The chemical problem at this site is how to cover exposed aromatic and aliphatic side chains while accommodating the acidic groups and backbone polar atoms among them. The target is an outer membrane protein beta-barrel domain-containing protein from Bacteroidota, and the binder is an 89-residue helical minibinder.

Target sequence: MRKSYLRQLLCLSLTTCLLNAAFAQQVENKFPELRPRQNIYVELGGNGIAFNVMYETRLKKSADGIGIKAGLGGFGDGYEKVFTLPVGVNWLLTRDNKHFFEAGAGVTFLHYDAIYDPWWSGGIYDPYPVDLGGLSVDKKNSVYGHLTLGYRRQPKNGGIMWGVALTPHFNENGFWPVWVGVKFGYSFARK

Starting binder: DEVEEVVKYARYVLSQPPNPEELEEAIEKIEEALKKDLSPKQRKLLLFFLFKLIHSLIVSELKKKGNEELVSIVSQFYIFFRFFYFNFN

All structures and binding effects here are computed, and none is measured. Each variant is built on the incumbent, the best design so far, and compared with it. Mutated positions always belong to the binder.

## Variant 1: positions 7 and 79

Val7 goes to His and Ile79 to Arg. Val7 has no steady target contact, while Ile79 packs against the target's Phe75, Gly133 and Trp179. If both mutations were made, binding would probably be severely compromised.

No reliable bound structure emerges. Forcing a charge between aromatic rings is the likely cost, though His7 could contribute.

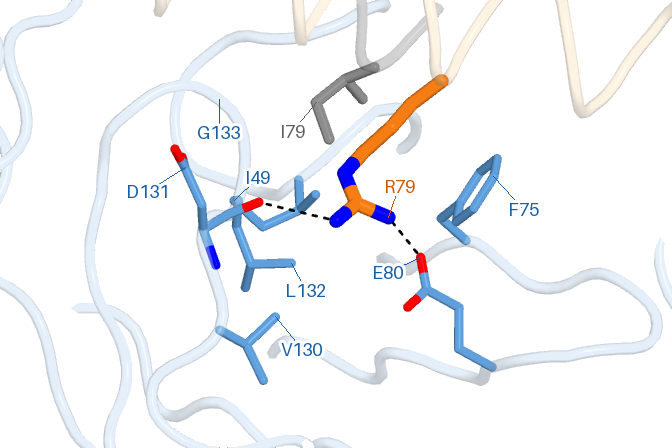
Ile79 to Arg near the target's Phe75, Leu132 and Gly133, with the old side chain gray, the new one orange and target residues blue. Throughout, dashed lines are the polar contacts of just the one model drawn; the description keeps to bonds found in a majority of the models.

## Variant 2: positions 82 and 87

Arg82, which lies against the target's Phe75 and pairs with its Asp77 and Glu80, becomes Lys. Asn87, hydrogen-bonded to the target's Gly76 backbone, becomes Arg. This variant shows poorer predicted binding.

Lys82 keeps the salt bridges but loses Phe75, and Arg87 loses the hydrogen bond. Charge alone seems insufficient, perhaps because arginine's flat guanidinium can also pack on a ring.

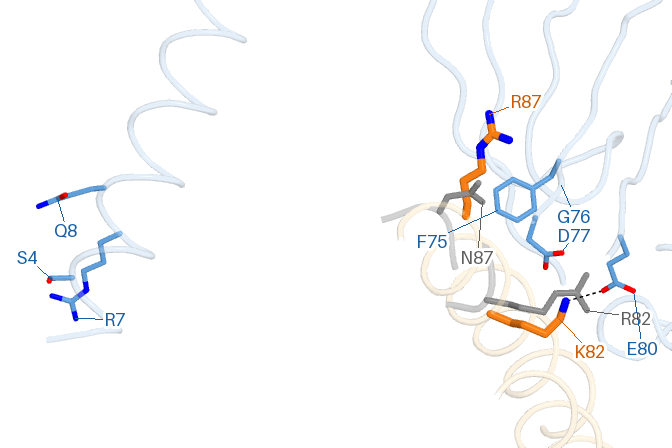
Arg82 to Lys and Asn87 to Arg, with the target's Phe75, Gly76, Asp77 and Glu80.

## Variant 3: positions 69 and 72

Glu69 and Ser72 both become Met. Both touch the target's Val178, and Ser72 also bonds to its backbone and contacts neighboring Trp176. Following these mutations, the binder is expected to bind less tightly.

Met69 only grazes Val178, while Met72 packs on the target's Gly134, Trp176 and Val178 without the hydrogen bond. The added hydrophobic surface apparently fails to repay those losses.

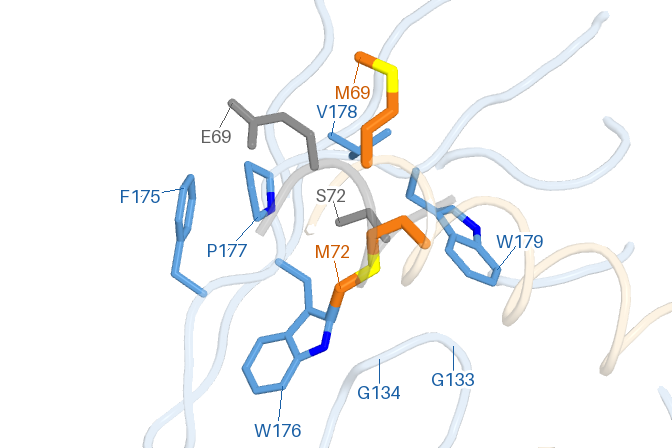
Ser72 to Met and Glu69 to Met, with the target's Trp176, Pro177 and Val178.

## Variant 4: positions 4 and 80

Glu4, without steady contacts, becomes Lys. Phe80, which rests on the target's Leu44, Gly45, Ala50 and Phe51, becomes Tyr. With these mutations, binding would probably be improved, and this becomes the incumbent.

Tyr80 still packs on Ala50 and Phe51 and now hydrogen-bonds to the Gly45 and Ala50 backbone. Lys4 merely brushes the target's Trp119 and Trp120, so the added hydroxyl is the likelier cause.

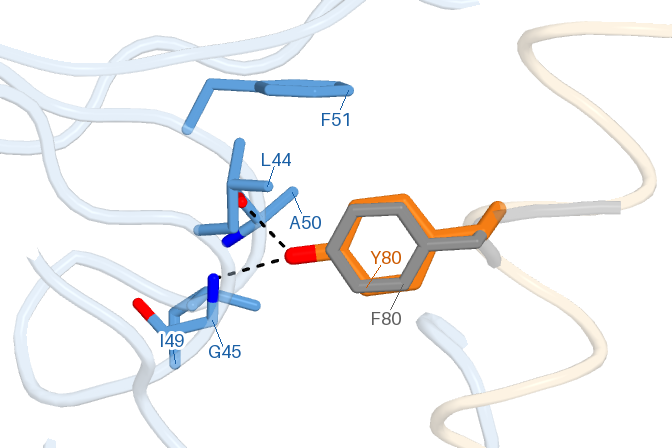
Phe80 to Tyr, with the target's Leu44, Gly45, Ala50 and Phe51.

## Variant 5: positions 11, 49, 72 and 73

The mutations are Arg11 to Ile, Phe49 to Met, Ser72 to Trp and Ile73 to Met. On the target, Arg11 skims the region from Tyr116 to Asp126, Phe49 touches Trp120, Ser72 touches Trp176 and Val178, and Ile73 touches Val178. The variant shows weaker modelled binding.

Ile11 packs on the target's Tyr116, Trp120 and Tyr125, and Trp72 adds its Pro177. However, neither methionine holds a contact and the binder shifts, which may outweigh the gains.

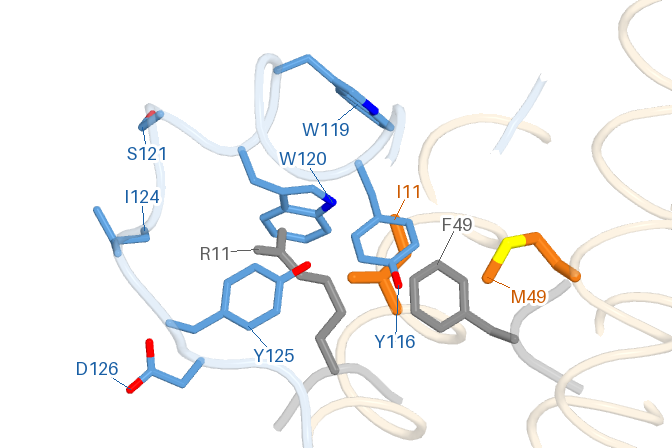
Arg11 to Ile and Phe49 to Met, with the target's Tyr116, Trp120 and Tyr125.

## Variant 6: positions 76 and 86

Gln76 goes to Met and Phe86 to Leu. Gln76 packs on the target's Trp179 and bonds to its Val180 backbone, while Phe86 covers its Asp77 and Tyr79. After these mutations, the binder is predicted to hold the target less tightly.

Met76 touches Trp179 and Val180, but its side chain cannot replace an amide's hydrogen bonding. Leu86 no longer reaches Tyr79. Either loss could be responsible.

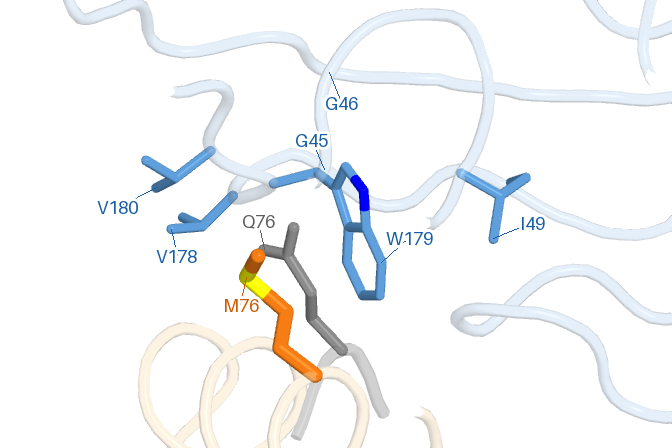
Gln76 to Met, with the target's Trp179 and Val180.

## Variant 7: positions 72 and 86

Ser72, against the target's Trp176 and Val178, becomes Val. Phe86, against its Asp77 and Tyr79, becomes His. If these mutations were made, binding would probably suffer badly.

Val72 trades Trp176 for the target's Trp179, and His86 keeps only Asp77. Each gives up an aromatic partner, although the contacts hardly explain so large a drop.

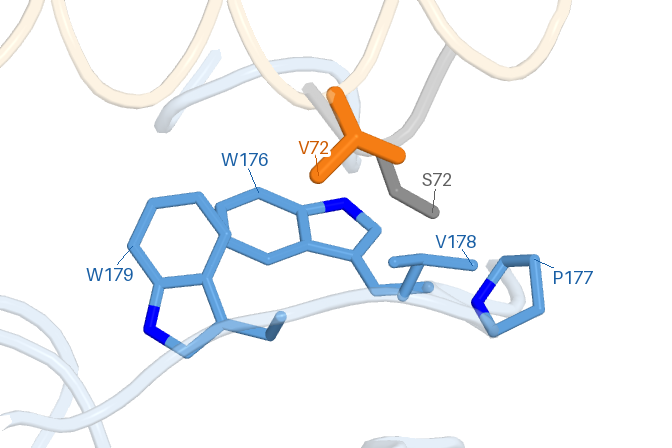
Ser72 to Val, with the target's Trp176, Val178 and Trp179.

## Variant 8: positions 11 and 78

Arg11 goes to Met and Tyr78 to His. Arg11 loosely contacts the target's Trp120 region, and Tyr78 grazes its Asp131. The variant shows essentially unchanged predicted binding, so the incumbent stays.

Met11 settles on the target's Trp120 and Tyr125, and His78 has no lasting contact. Both positions seem peripheral, unless their effects cancel.

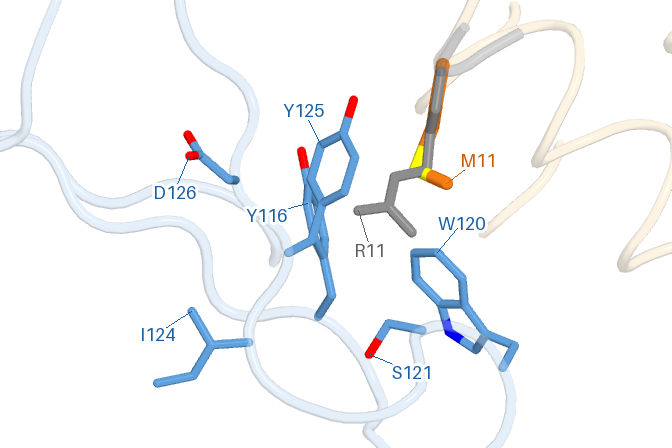
Arg11 to Met, with the target's Trp120 and Tyr125.

## Variant 9: positions 11, 44, 55 and 72

Arg11 goes to Met, Lys44 to Arg, His55 to Arg and Ser72 to Tyr. The first three only brush the target, around its Trp120, Tyr79 and Asp131 respectively, while Ser72 packs on its Trp176 and Val178. Following these mutations, the binder is expected to bind more tightly, and all four carry forward.

Arg55 forms a salt bridge with Asp131. Tyr72 spans the target's Trp176, Pro177 and Val178, and the binder's Val71 and Ser75 join it on Trp176. Met11 packs as in variant 8, and Arg44 stays marginal. The ion pair and wider packing are plausible causes, but neither is isolated, and Trp72 reached the same residues in a variant that lost.

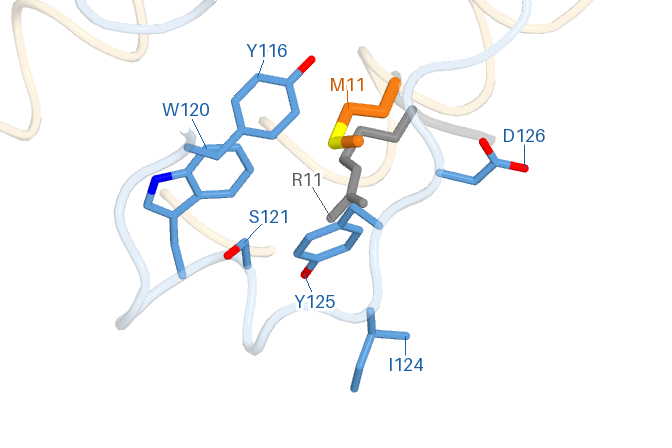
Arg11 to Met, with the target's Tyr116, Trp120 and Tyr125.

## Variant 10: positions 44 and 76

Arg44, lightly touching the target's Asp77 and Tyr79, returns to Lys. Gln76, packed on its Trp179 and Val180 and bonded to the latter's backbone, becomes Arg. With these mutations, binding would probably be compromised.

Lys44 grazes only Tyr79. Arg76 bonds to the target's Ile49 backbone instead, and the binder's Val71 leaves the target's Trp176. As with Met76, losing the Val180 bond accompanies a decline, suggesting that glutamine's length and polarity fit here.

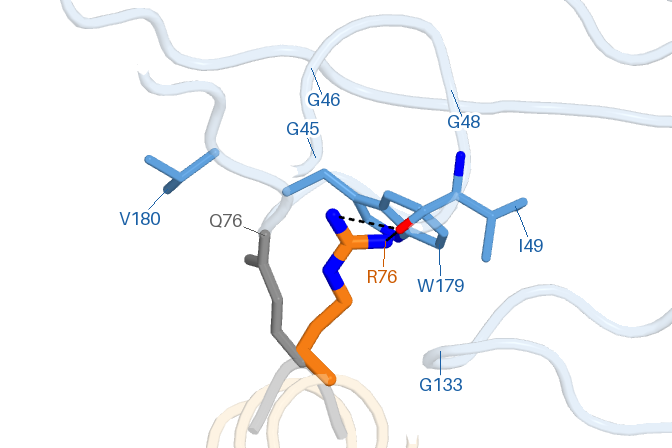
Gln76 to Arg, with the target's Ile49, Trp179 and Val180.

## Variant 11: positions 41 and 42

Lys41 goes to Arg and Gln42 to Tyr. They make glancing contact with the target's Tyr79 and Trp119, respectively. The variant shows about the same computed binding and is not carried forward.

Arg41 remains just as loose, and Tyr42 finds no steady partner. These rim positions probably contribute little.

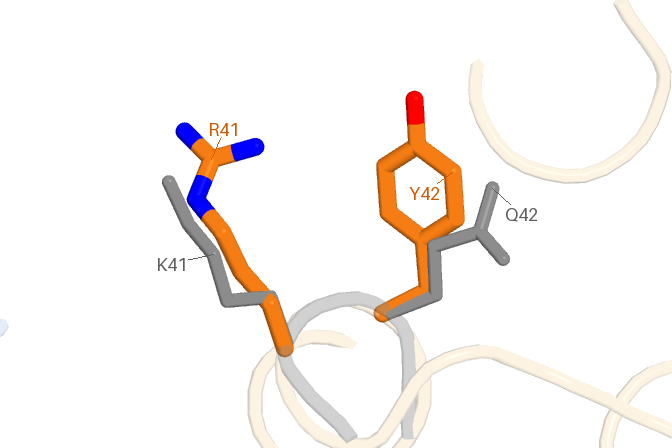
Lys41 to Arg and Gln42 to Tyr, with the old binder laid onto the new pose and no target residue close enough to draw.

## Variant 12: positions 48 and 49

Phe48 goes to Leu and Phe49 to Met. Phe48 packs on the target's Tyr79, Glu80 and Tyr116, and Phe49 just reaches Tyr116. After these mutations, the binder is predicted to bind less tightly.

Met49 packs on Tyr116, but Leu48 retains only Tyr79. Leucine is probably too small to bridge the two tyrosines.

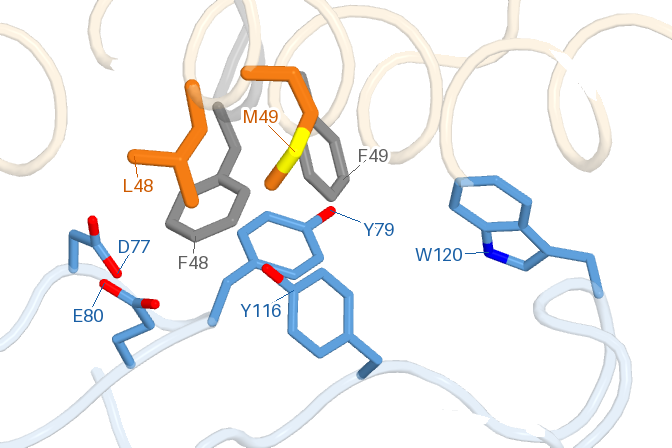
Phe48 to Leu and Phe49 to Met, with the target's Tyr79, Glu80 and Tyr116.

## Variant 13: positions 45 and 80

Leu45 goes to Phe and Tyr80 to Arg. Leu45 packs on the target's Tyr79 and Trp120, its backbone bonding to Tyr79. Tyr80 bonds to the target's Gly45 and Ala50 backbone and packs on Ala50 and Phe51. If both were mutated, binding would probably be greatly weakened.

Phe45 loses its hydrogen bond but adds the target's Tyr116. Arg80 abandons the tyrosine's contacts for a bond to the target's Ile49 backbone, and the binder's Gln76 loses its backbone bond too. A charge replacing a packed ring is the likelier culprit.

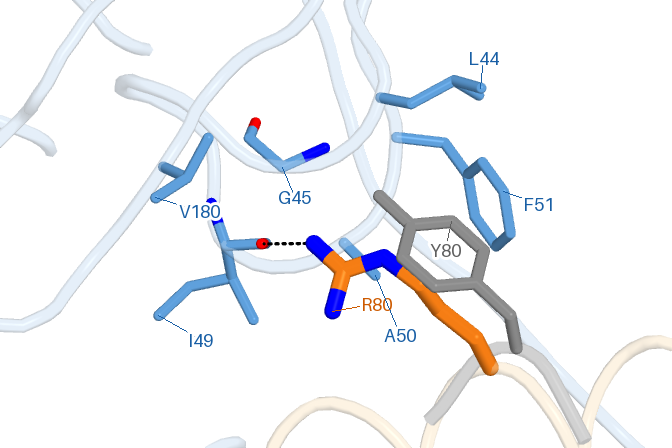
Tyr80 to Arg, with the target's Gly45, Ile49, Ala50 and Phe51.

## Variant 14: positions 48, 72, 79 and 84

The mutations are Phe48 to His, Tyr72 to Gln, Ile79 to Leu and Phe84 to Gly. On the target, Phe48 covers Tyr79, Glu80 and Tyr116, Tyr72 covers Trp176 through Val178, and Ile79 covers Phe75 and Trp179. Phe84 has no steady contact. The variant shows far poorer predicted binding.

His48 hydrogen-bonds to the target's Asp77 and Tyr116, and Gln72 to its Val178 backbone, but Leu79 leaves Trp179 and the binder shifts. New polar contacts apparently cannot repay the lost packing, and Gly84 may also loosen the helix.

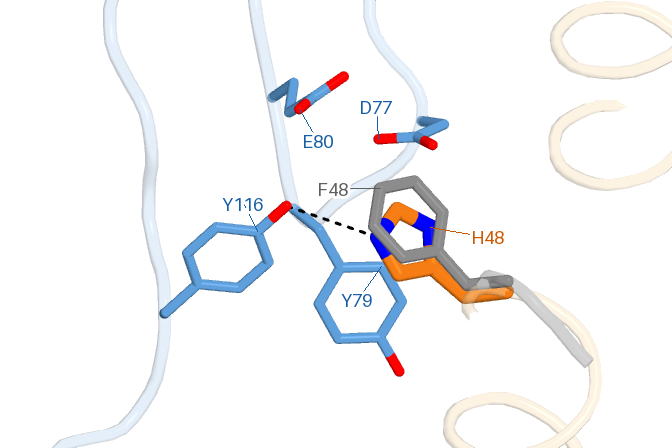
Phe48 to His, with the target's Asp77, Tyr79, Glu80 and Tyr116.

## Variant 15: positions 45 and 68

Leu45 goes to Phe and Glu68 to Tyr. Leu45 engages the target's Tyr79 and Trp120, while Glu68 has no steady partner. Following these mutations, the binder is expected to bind more tightly, making this the incumbent.

Phe45 packs on the target's Tyr79 and Tyr116, giving up Trp120 and the backbone bond. Tyr68 makes no lasting contact, so a ring between the tyrosines is the more evident explanation. This also points to Arg80 as the trouble in variant 13.

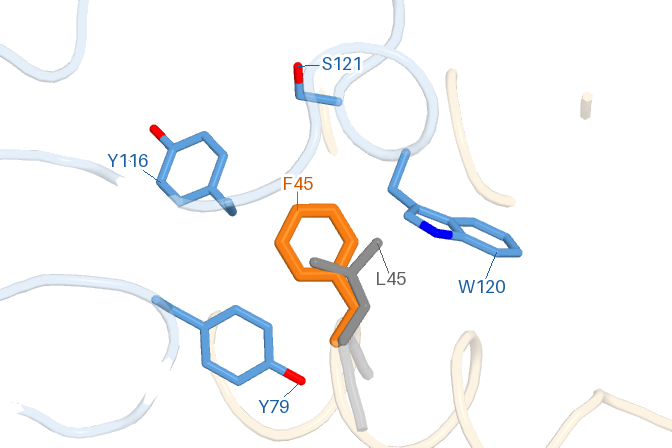
Leu45 to Phe, with the target's Tyr79, Tyr116 and Trp120.

## Variant 16: positions 8, 79, 80 and 83

Lys8 goes to Glu, Ile79 to Gln, Tyr80 to Asn and Phe83 to Tyr. Lys8 has no steady contact. On the target, Ile79 touches Phe75 and Trp179, Tyr80 engages Gly45, Ala50 and Phe51, and Phe83 touches Phe51 and Phe75. With these mutations, binding would probably be compromised.

The binder shifts. Glu8 grazes the target's Trp120, Gln79 leaves Phe75 and bonds to the target's Gly133 backbone, Asn80 scarcely reaches Ala50, and Tyr83 leaves Phe51. Making this hydrophobic cluster more polar probably costs too much packing.

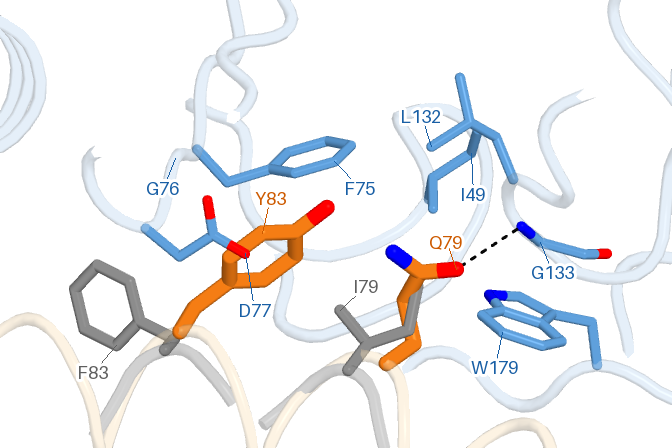
Ile79 to Gln and Phe83 to Tyr, with the target's Phe75, Gly133 and Trp179.

## Variant 17: positions 45 and 86

Phe45, on the target's Tyr79 and Tyr116, returns to Leu. Phe86, on its Asp77 and Tyr79, becomes Tyr. The variant shows weaker modelled binding.

Leu45 regains its backbone bond but loses Tyr116, and the binder's Arg55 salt bridge also disappears. Tyr86 keeps the same partners. This supports Phe at 45, without excluding a cost from the new hydroxyl.

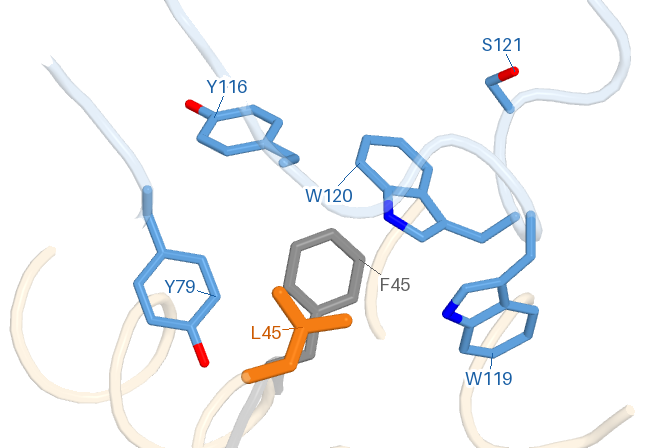
Phe45 to Leu, with the target's Tyr79 and Tyr116.

## What the predictions favor

The best design is variant 15, with far better predicted binding than the start and a confidently modelled interface. It carries Lys4, Met11, Arg44, Phe45, Arg55, Tyr68, Tyr72 and Tyr80.

Final binder: DEVKEVVKYAMYVLSQPPNPEELEEAIEKIEEALKKDLSPKQRRFLLFFLFKLIRSLIVSELKKKGNYELVYIVSQFYIYFRFFYFNFN

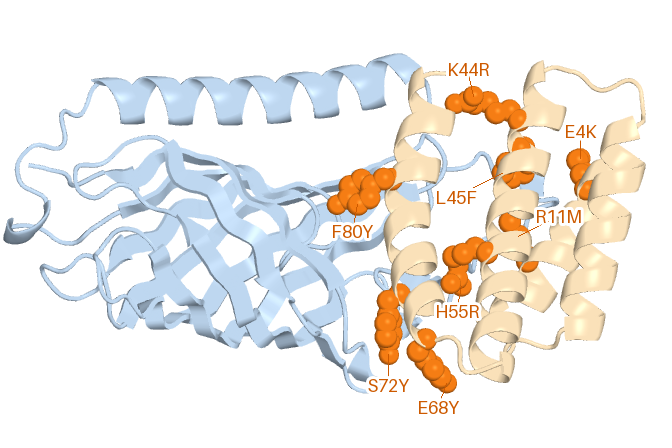
The final complex, with the target pale blue, the binder pale orange and side chains that differ from the start as orange spheres.

Since mutations always come in groups, individual preferences remain inferences. The predictions favor hydrophobic packing by the binder's Ile79 and Phe83 around the target's Phe75, and phenylalanines at binder positions 45, 48 and 86 around the target's Tyr79, with the first two also reaching its Tyr116. Tyr at binder position 72 suits the target's Trp176 through Val178, where bulk alone does not ensure a gain.

Polar groups are favored where they accompany packing: the binder's Tyr80 bonds to the target's Gly45 and Ala50 backbone, and its Gln76 to the Val180 backbone. The target's Asp77, Glu80 and Asp131 call for positive partners, supplied by the binder's Arg82, Lys52 and Arg55, and the binder's Asn87 bonds to the target's Gly76 backbone.

Binder positions 11, 41, 42 and 78 appear tolerant. The predictions argue against charge at binder positions 79 and 80, against shrinking the rings at 45, 48 and 86, and against trading established packing for an extra hydrogen bond.